# A nanobody against a Brassica NYN domain-containing protein

The target is an NYN domain-containing protein from Brassica, and the sequence used here may be just one domain of it.

Target: MTAKIHVWWDMKDCPVPEGIDALRVRPSIEGGFKEQGYSGPVSIAAYGDHKQTPEHLLRALSSTGVAVVHIRSG

The binder is a 126-residue nanobody (VHH), numbered sequentially along the chain rather than by an antibody scheme.

Starting design: EVQLLESGGGLVQAGDSLRLSCAASGRTAGTLSMGWFRQAPGKEREFVAAISLVFGNTYYADSVKGRFTISRDNAKNTVYLQMNSLKPEDTAIYYCAAREGVISVSPNSMRRADYWGQGTQVTVSS

The predicted pose of the binder on its target:
């Protein structure tokens, strides 16, 4: 399983819940793929209006390699 | 490949409850959102509910909000639809849907589901 894996994350309807460590989001998703034998690189893009998202949350996501993609709401 | 198998449908009276199950099997790691659609005879398939398997976020069609609850058991790769206060208008074939590589619960996203079950009949008599 070496093909590149693309994950499209809509942060508007699927925000990071309170109590969840944003640093753990990417490792958790990658871990699930690895458990089923996927070995290819994982690309995660998080889409949303990030002006309304706390900066520390965005930095945590970016620090683990999640692409933070701003989409203007409205 | 992912296979979806619905169960739990049947014939019930108005006001009754049913619980539908959708068991996912195969290479399920990339299945990050699942949901339910329904189709009554002569009508288009309509969105019912969806859940993110990553965070547990949910979204419901207005026609079922407050009566239906979608939930998950990730250890069993299974999603449930608890249907309370059933009405004759809920009569339909209920289809499970799963979206590969997408974390979203919106109706438009779920209409693009990569995997669909064969459906389970729910009939609500008055």

The site on the target spans a strand (I5 to D10), a loop (D13 to P17) and a helical face including V25, I29, F33 and Q36, with Y38 just beyond. At the start, the binder's CDR3 pairs with the strand through the backbones of G101 and I103. CDR2 sets F55 against target W9 and the loop, while CDR1 brings T28 and A29 to target Q36.

All structures and binding outcomes here are computer predictions, not measurements. Each trial makes one or two swaps in the reference, the best design so far. Residues belong to the binder unless marked as the target's.

## CDR3 and the strand edge

Trial 1 makes V102->H and I103->G in CDR3, and predicted binding is much weaker. V102 only grazed target W8, but I103 lay against target V7, W9 and C14 while its backbone hydrogen-bonded to target W8 and D10. The variant has no reliable pose. Losing the isoleucine's hydrophobic bulk is a plausible cause, though the histidine may contribute.

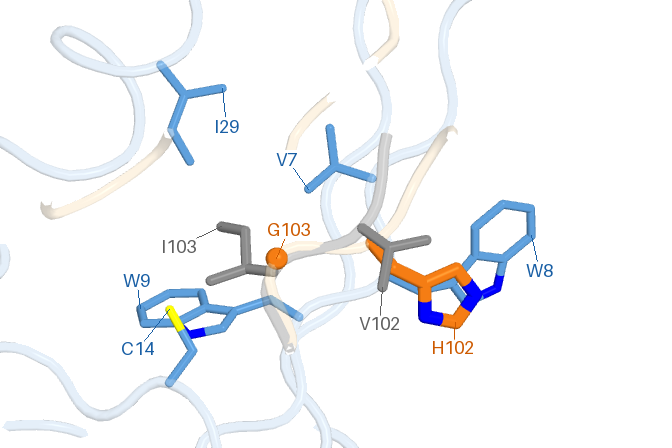
I103->G and V102->H near target V7, W8, W9 and C14, with old side chains gray, new ones orange and target residues blue. In every panel, a dashed line is a polar contact in that particular model; some don't hold up in repeat predictions, and the text doesn't count them.

Trial 2, S52->L in CDR2 with S104->R in CDR3, scores far below the reference. S52 sat at the edge of target C14, and S104 hydrogen-bonded to target D13. Arginine might seem a natural partner for that aspartate, yet the model cannot place the variant with confidence. Either larger side chain could be crowding the loop.

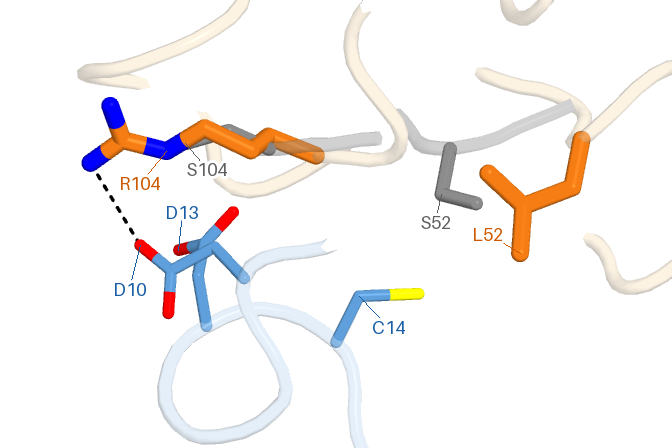
S104->R and S52->L beside target D10, D13 and C14.

Trial 3 combines R99->N and V102->I in CDR3 and is computed to be favorable. Position 99 has no stable target contact in either form, and I102 skims target W8 as valine did. Farther off, R27 gains a hydrogen bond to target Y38. The local contacts do not explain the improvement. Both swaps enter the reference.

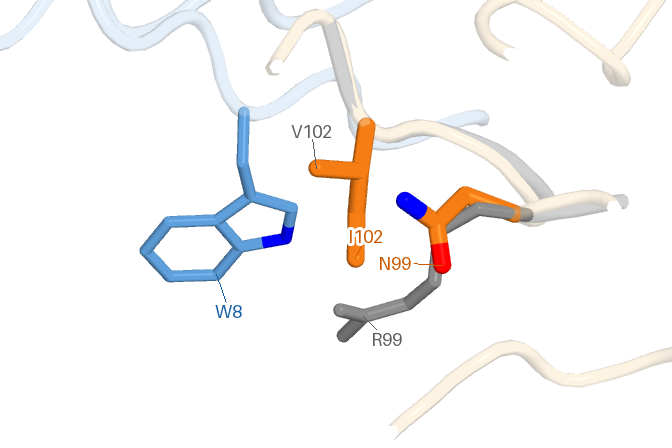
V102->I and R99->N, with target W8.

## The helical face and the W9 patch

With R27->E and A29->N in CDR1, trial 4 ranks far worse. Glutamate gives up the arginine's hydrogen bond and packing with target Y38. N29 still meets target Q36 but loses the alanine's fit against target F33 and Y38, and T28 loses its backbone bond to target Q36. A larger, polar residue may sit poorly among these rings, though the charge reversal could matter too.

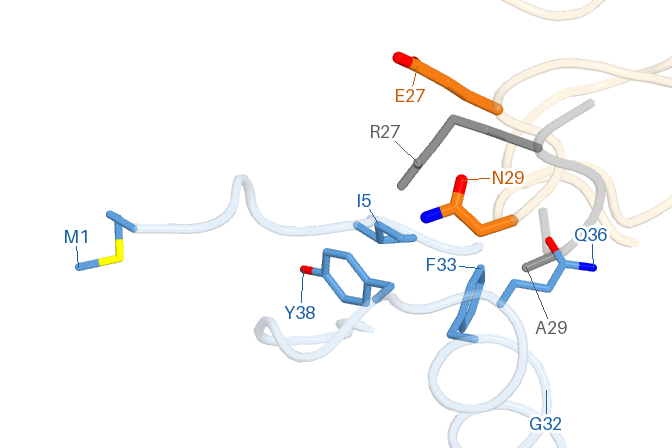
A29->N and R27->E near target F33, Q36 and Y38.

Trial 5 pairs R27->L in CDR1 with F55->S in CDR2, and predicted affinity is much lower. No dependable pose emerges. Leucine cannot repeat the arginine's side-chain hydrogen bond to target Y38, and serine is too small and polar to cover target W9, P17 and V25 as phenylalanine did. Either loss could be responsible.

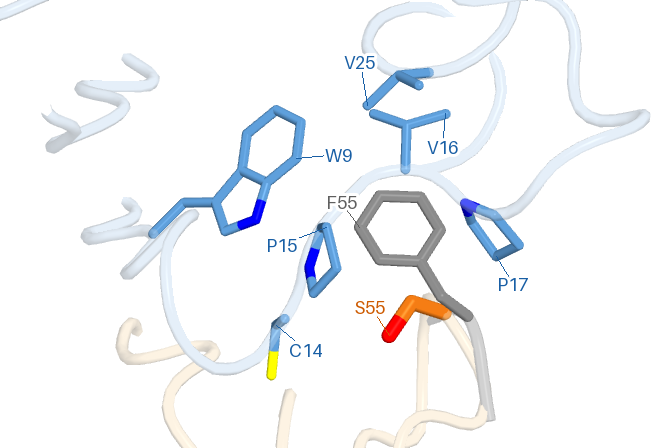
F55->S, laid onto the earlier design's pose, near target W9, P17 and V25.

## Around target C14

Trial 6 brings I103->T and S104->G to CDR3 and is computed to be strongly unfavorable. The pose shifts: T103 merely brushes target D13 and C14, without the isoleucine's strand pairing or its contact with target V7 and W9. G104 still bonds to target D13, through its backbone, but R27 lets go of target Y38. A smaller, more polar residue at 103 may anchor the loop poorly.

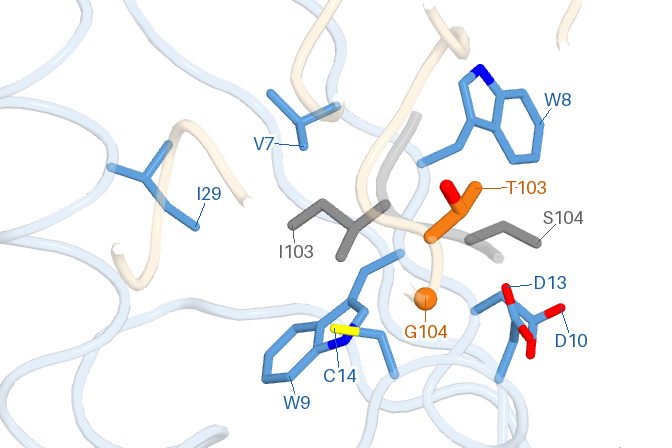
I103->T and S104->G near target V7, W9, D10 and D13.

In trial 7, L53->R in CDR2 and R112->Y in CDR3 score well below the reference. Neither original residue holds a lasting contact with the target, and the variant's placement is uncertain. The contacts offer no explanation, although these positions might support the binder's own loops.

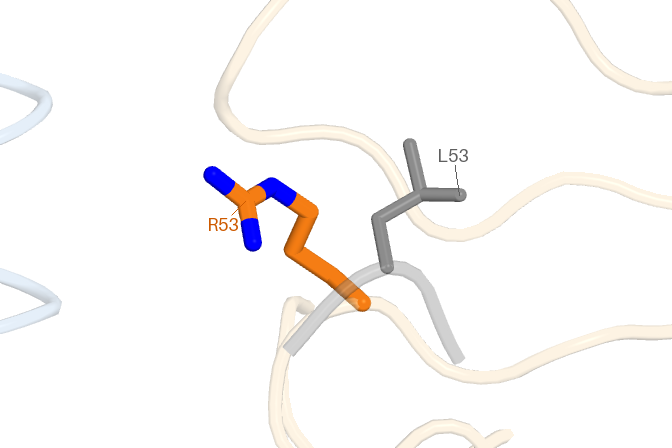
L53->R, laid onto the earlier design's pose, with no target residue close enough to draw.

Predicted binding is weaker in trial 8, which makes S52->E in CDR2 and I103->L in CDR3. E52 reaches target C14 more fully than serine did. L103 keeps the strand pairing and touches target W9, but loses target V7 and C14, while CDR1 loosens at target Q36 and Y38. Leucine is as hydrophobic as isoleucine, so branching may matter here, though the glutamate clouds the comparison.

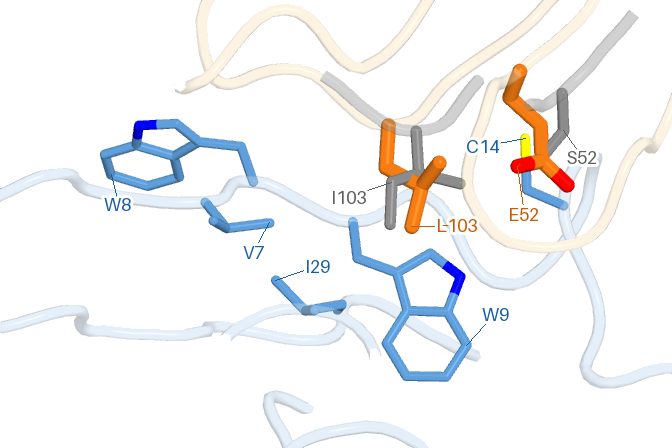
I103->L and S52->E near target V7, W9 and C14.

Trial 9 changes only N57->Y in CDR2, and it ranks far worse. Tyrosine keeps the contact with target C14 and the hydrogen bond to the backbone of target P15, and adds packing against target P15 and P17. Across the interface, however, T28 and A29 lose their backbone bonds to target Q36. The ring seems to gain local contact at the cost of seating CDR1.

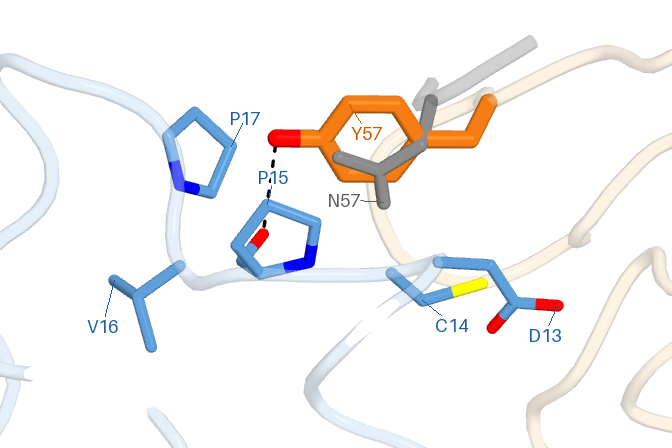
N57->Y beside target C14, P15 and P17.

## Target V7, Q36 and the W9 patch

Trial 10, G101->N in CDR3, raises predicted affinity. Glycine offered only a backbone hydrogen bond to target W8. Asparagine preserves it and lays a side chain against target V7, probably filling spare room without disturbing the strand pairing. The swap is carried forward.

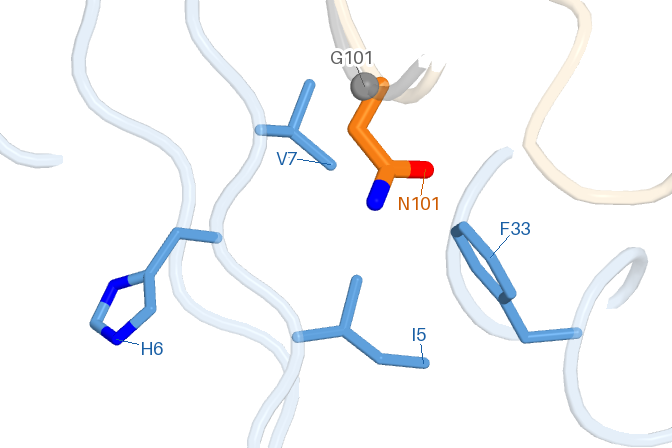
G101->N near target I5, H6, V7 and F33.

The CDR1 swap A29->G, in trial 11, is computed to be very unfavorable. Alanine nestled against target F33 and Q36 and made a backbone bond to the latter. Glycine hardly reaches either, and T28 loses its backbone bond to target Q36 as well. The methyl group appears to seat this loop, and glycine's flexibility may add to the cost.

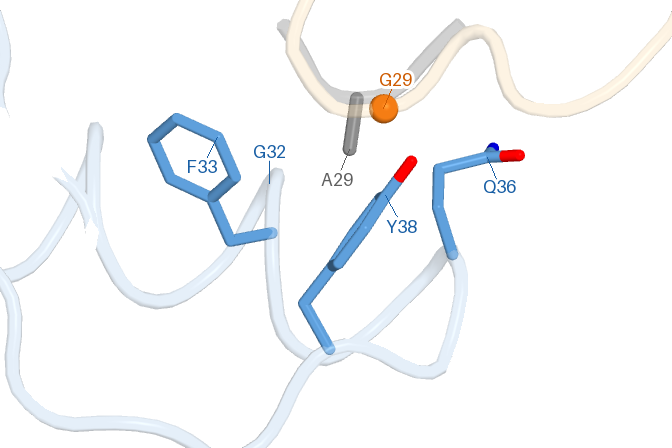
A29->G facing target F33, Q36 and Y38.

Trial 12 joins T28->N in CDR1 to F55->L in CDR2 and scores far below the reference. T28 bonded to target Q36 through both backbone and side chain, while F55 covered target W9, P17 and V25. Each swap keeps the broad chemical character but alters the shape, and the model settles on no trustworthy pose. Their effects cannot be separated.

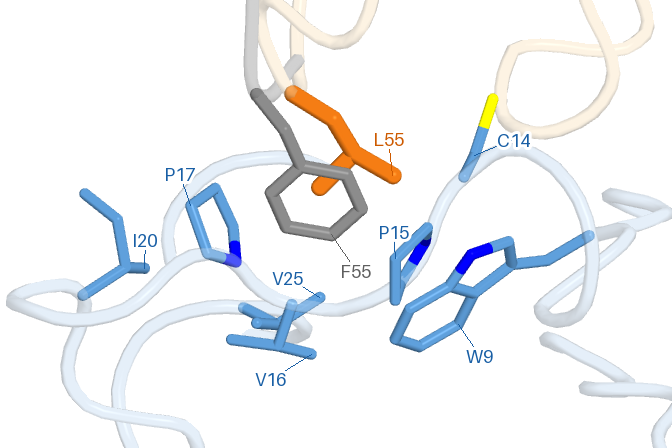
F55->L, laid onto the earlier design's pose, near target W9, P17 and V25.

F55->V alone, in trial 13, weakens predicted binding. Valine still touches target W9 and P17 but falls short of target V25. CDR3 also rearranges: I103 gains target I29 but loses target C14 and its backbone bond to target D10, and S104 moves from target D13 to D10. The patch seems to need phenylalanine's reach as well as its hydrophobicity.

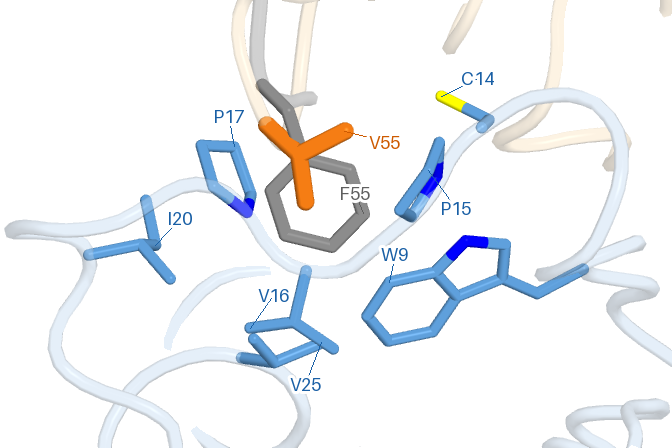
F55->V near target W9, P17 and V25.

Trial 14 makes R27->G in CDR1 and ranks much worse. In this reference the arginine only lightly touches target Q36 and Y38, and glycine has no persistent contact. The larger change is next door, where T28 and A29 lose their hydrogen bonds to target Q36. R27 may help hold CDR1 in shape, a role its own contacts understate.

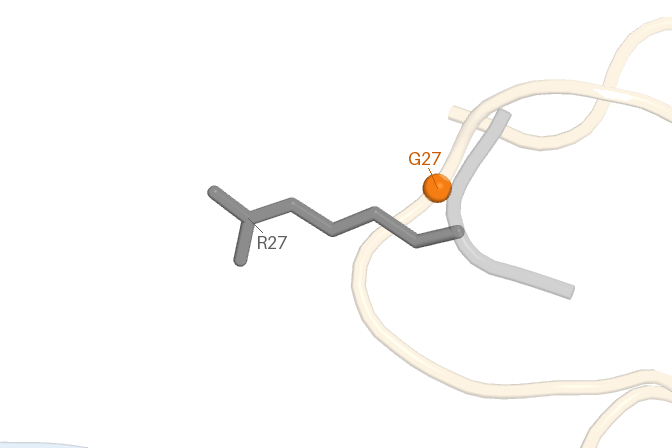
R27->G, with the old binder laid onto the new pose and no target residue close enough to draw.

## The target's loop and the flanks of the site

Trial 15, S52->D in CDR2 with N108->E in CDR3, scores above the reference. Aspartate rests against target C14, which serine only grazed, while position 108 makes no regular target contact before or after. The closer fit may help, as may the added negative charge, but neither swap is tested alone. Both are kept.

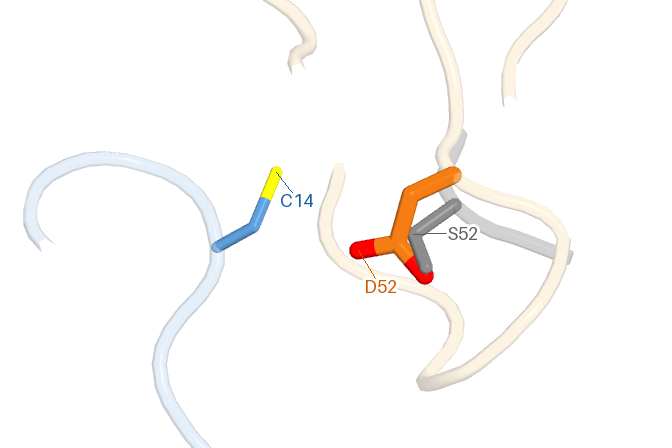
S52->D beside target C14.

Predicted affinity is lower for trial 16, S104->L in CDR3. Serine here makes only glancing contact with target D10 and C14, whereas leucine presses against target D10. Covering a carboxylate with a nonpolar group can cost it water without supplying a hydrogen bond, which may explain the drop.

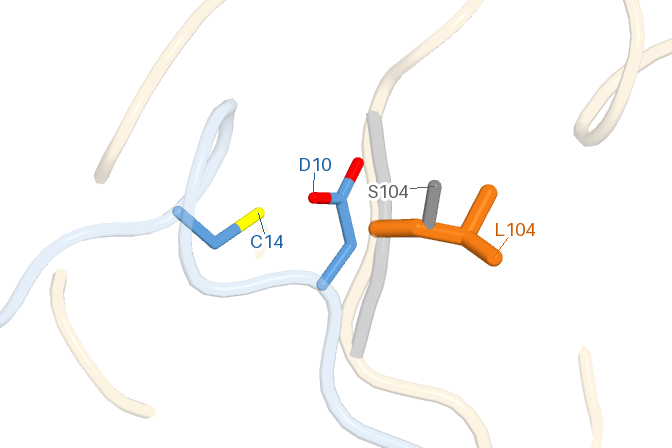
S104->L beside target D10 and C14.

Trial 17 combines T28->D in CDR1 with S104->H in CDR3, and predicted binding is far weaker. The swaps replace the threonine that bonded to target Q36 and put a ring where serine skirted target D10 and C14. With no credible pose for the variant, the cause remains open.

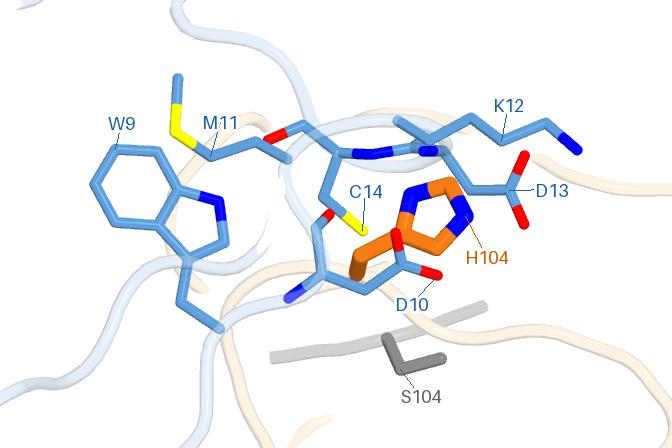
S104->H, laid onto the earlier design's pose, near target D10, D13 and C14.

T28->D in CDR1 with D52->N in CDR2, trial 18, is computed to be highly unfavorable. N52 holds the same contact with target C14 as aspartate. D28, however, loses the bonds to target Q36 and only brushes target Y38, while A29 loses target F33 and its own bond to target Q36. This points toward position 28, though losing the charge at 52 may also count.

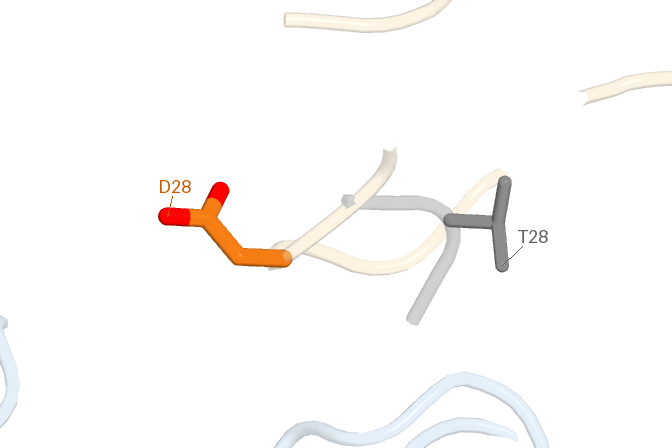
T28->D, with the old binder laid onto the new pose and no target residue close enough to draw.

Trial 19 makes G30->N in CDR1 and I103->F in CDR3, and ranks far worse. N30 leans on target F33, which glycine scarcely touched. F103 keeps the strand pairing and target W9 and C14, but trades target V7 for I29. N101 also loses target V7, and T28 its backbone bond to target Q36. Extra bulk at either position may be displacing its neighbors.

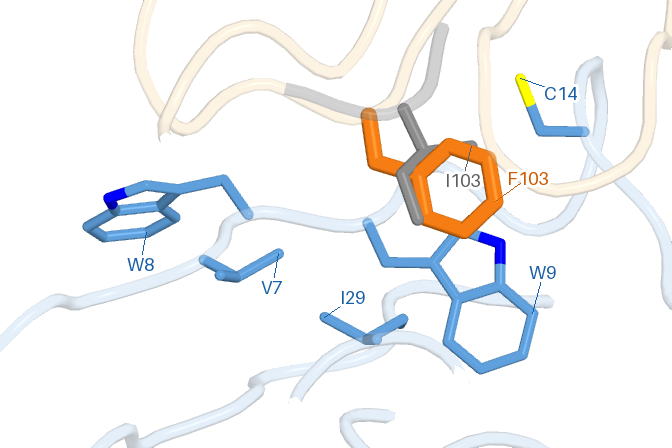
I103->F and G30->N, with target V7, W9, C14 and I29.

## What this target wants

The best design comes from trial 15 and carries S52->D, R99->N, G101->N, V102->I and N108->E. Its predicted binding is far stronger than the starting design's, and its interface is modelled with confidence.

Final design: EVQLLESGGGLVQAGDSLRLSCAASGRTAGTLSMGWFRQAPGKEREFVAAIDLVFGNTYYADSVKGRFTISRDNAKNTVYLQMNSLKPEDTAIYYCAANENIISVSPESMRRADYWGQGTQVTVSS

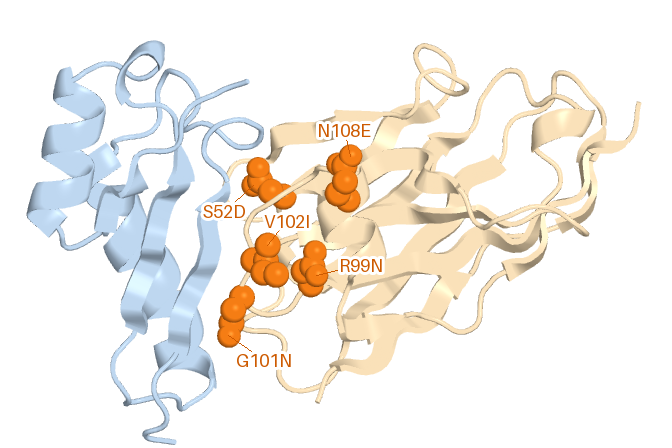
The whole final complex, with the target pale blue, the binder pale orange and side chains that differ from the start as orange spheres.

Along the target's strand, the predictions favor CDR3 backbone pairing with target W8 and D10, asparagine over glycine at 101, and isoleucine at 103 against target V7, W9 and C14. Every replacement of I103 ranks worse, though always alongside another swap. Beside target D10, position 104 does better as a small, polar serine than as leucine.

In CDR2, they favor a large aromatic residue at 55, spanning target W9, P17 and V25, and compact polar residues by target C14: asparagine at 57 and, less certainly, aspartate at 52. In CDR1, they favor arginine at 27, threonine at 28 bonded to target Q36, and a small alanine at 29 against target F33.

The modelled outcomes argue against glycine at 27 or 29, a smaller residue at 55, and bulk at 57 or 104. Added local contact is no guarantee of stronger predicted binding, especially when it comes with the loss of CDR1's hydrogen bonds to target Q36.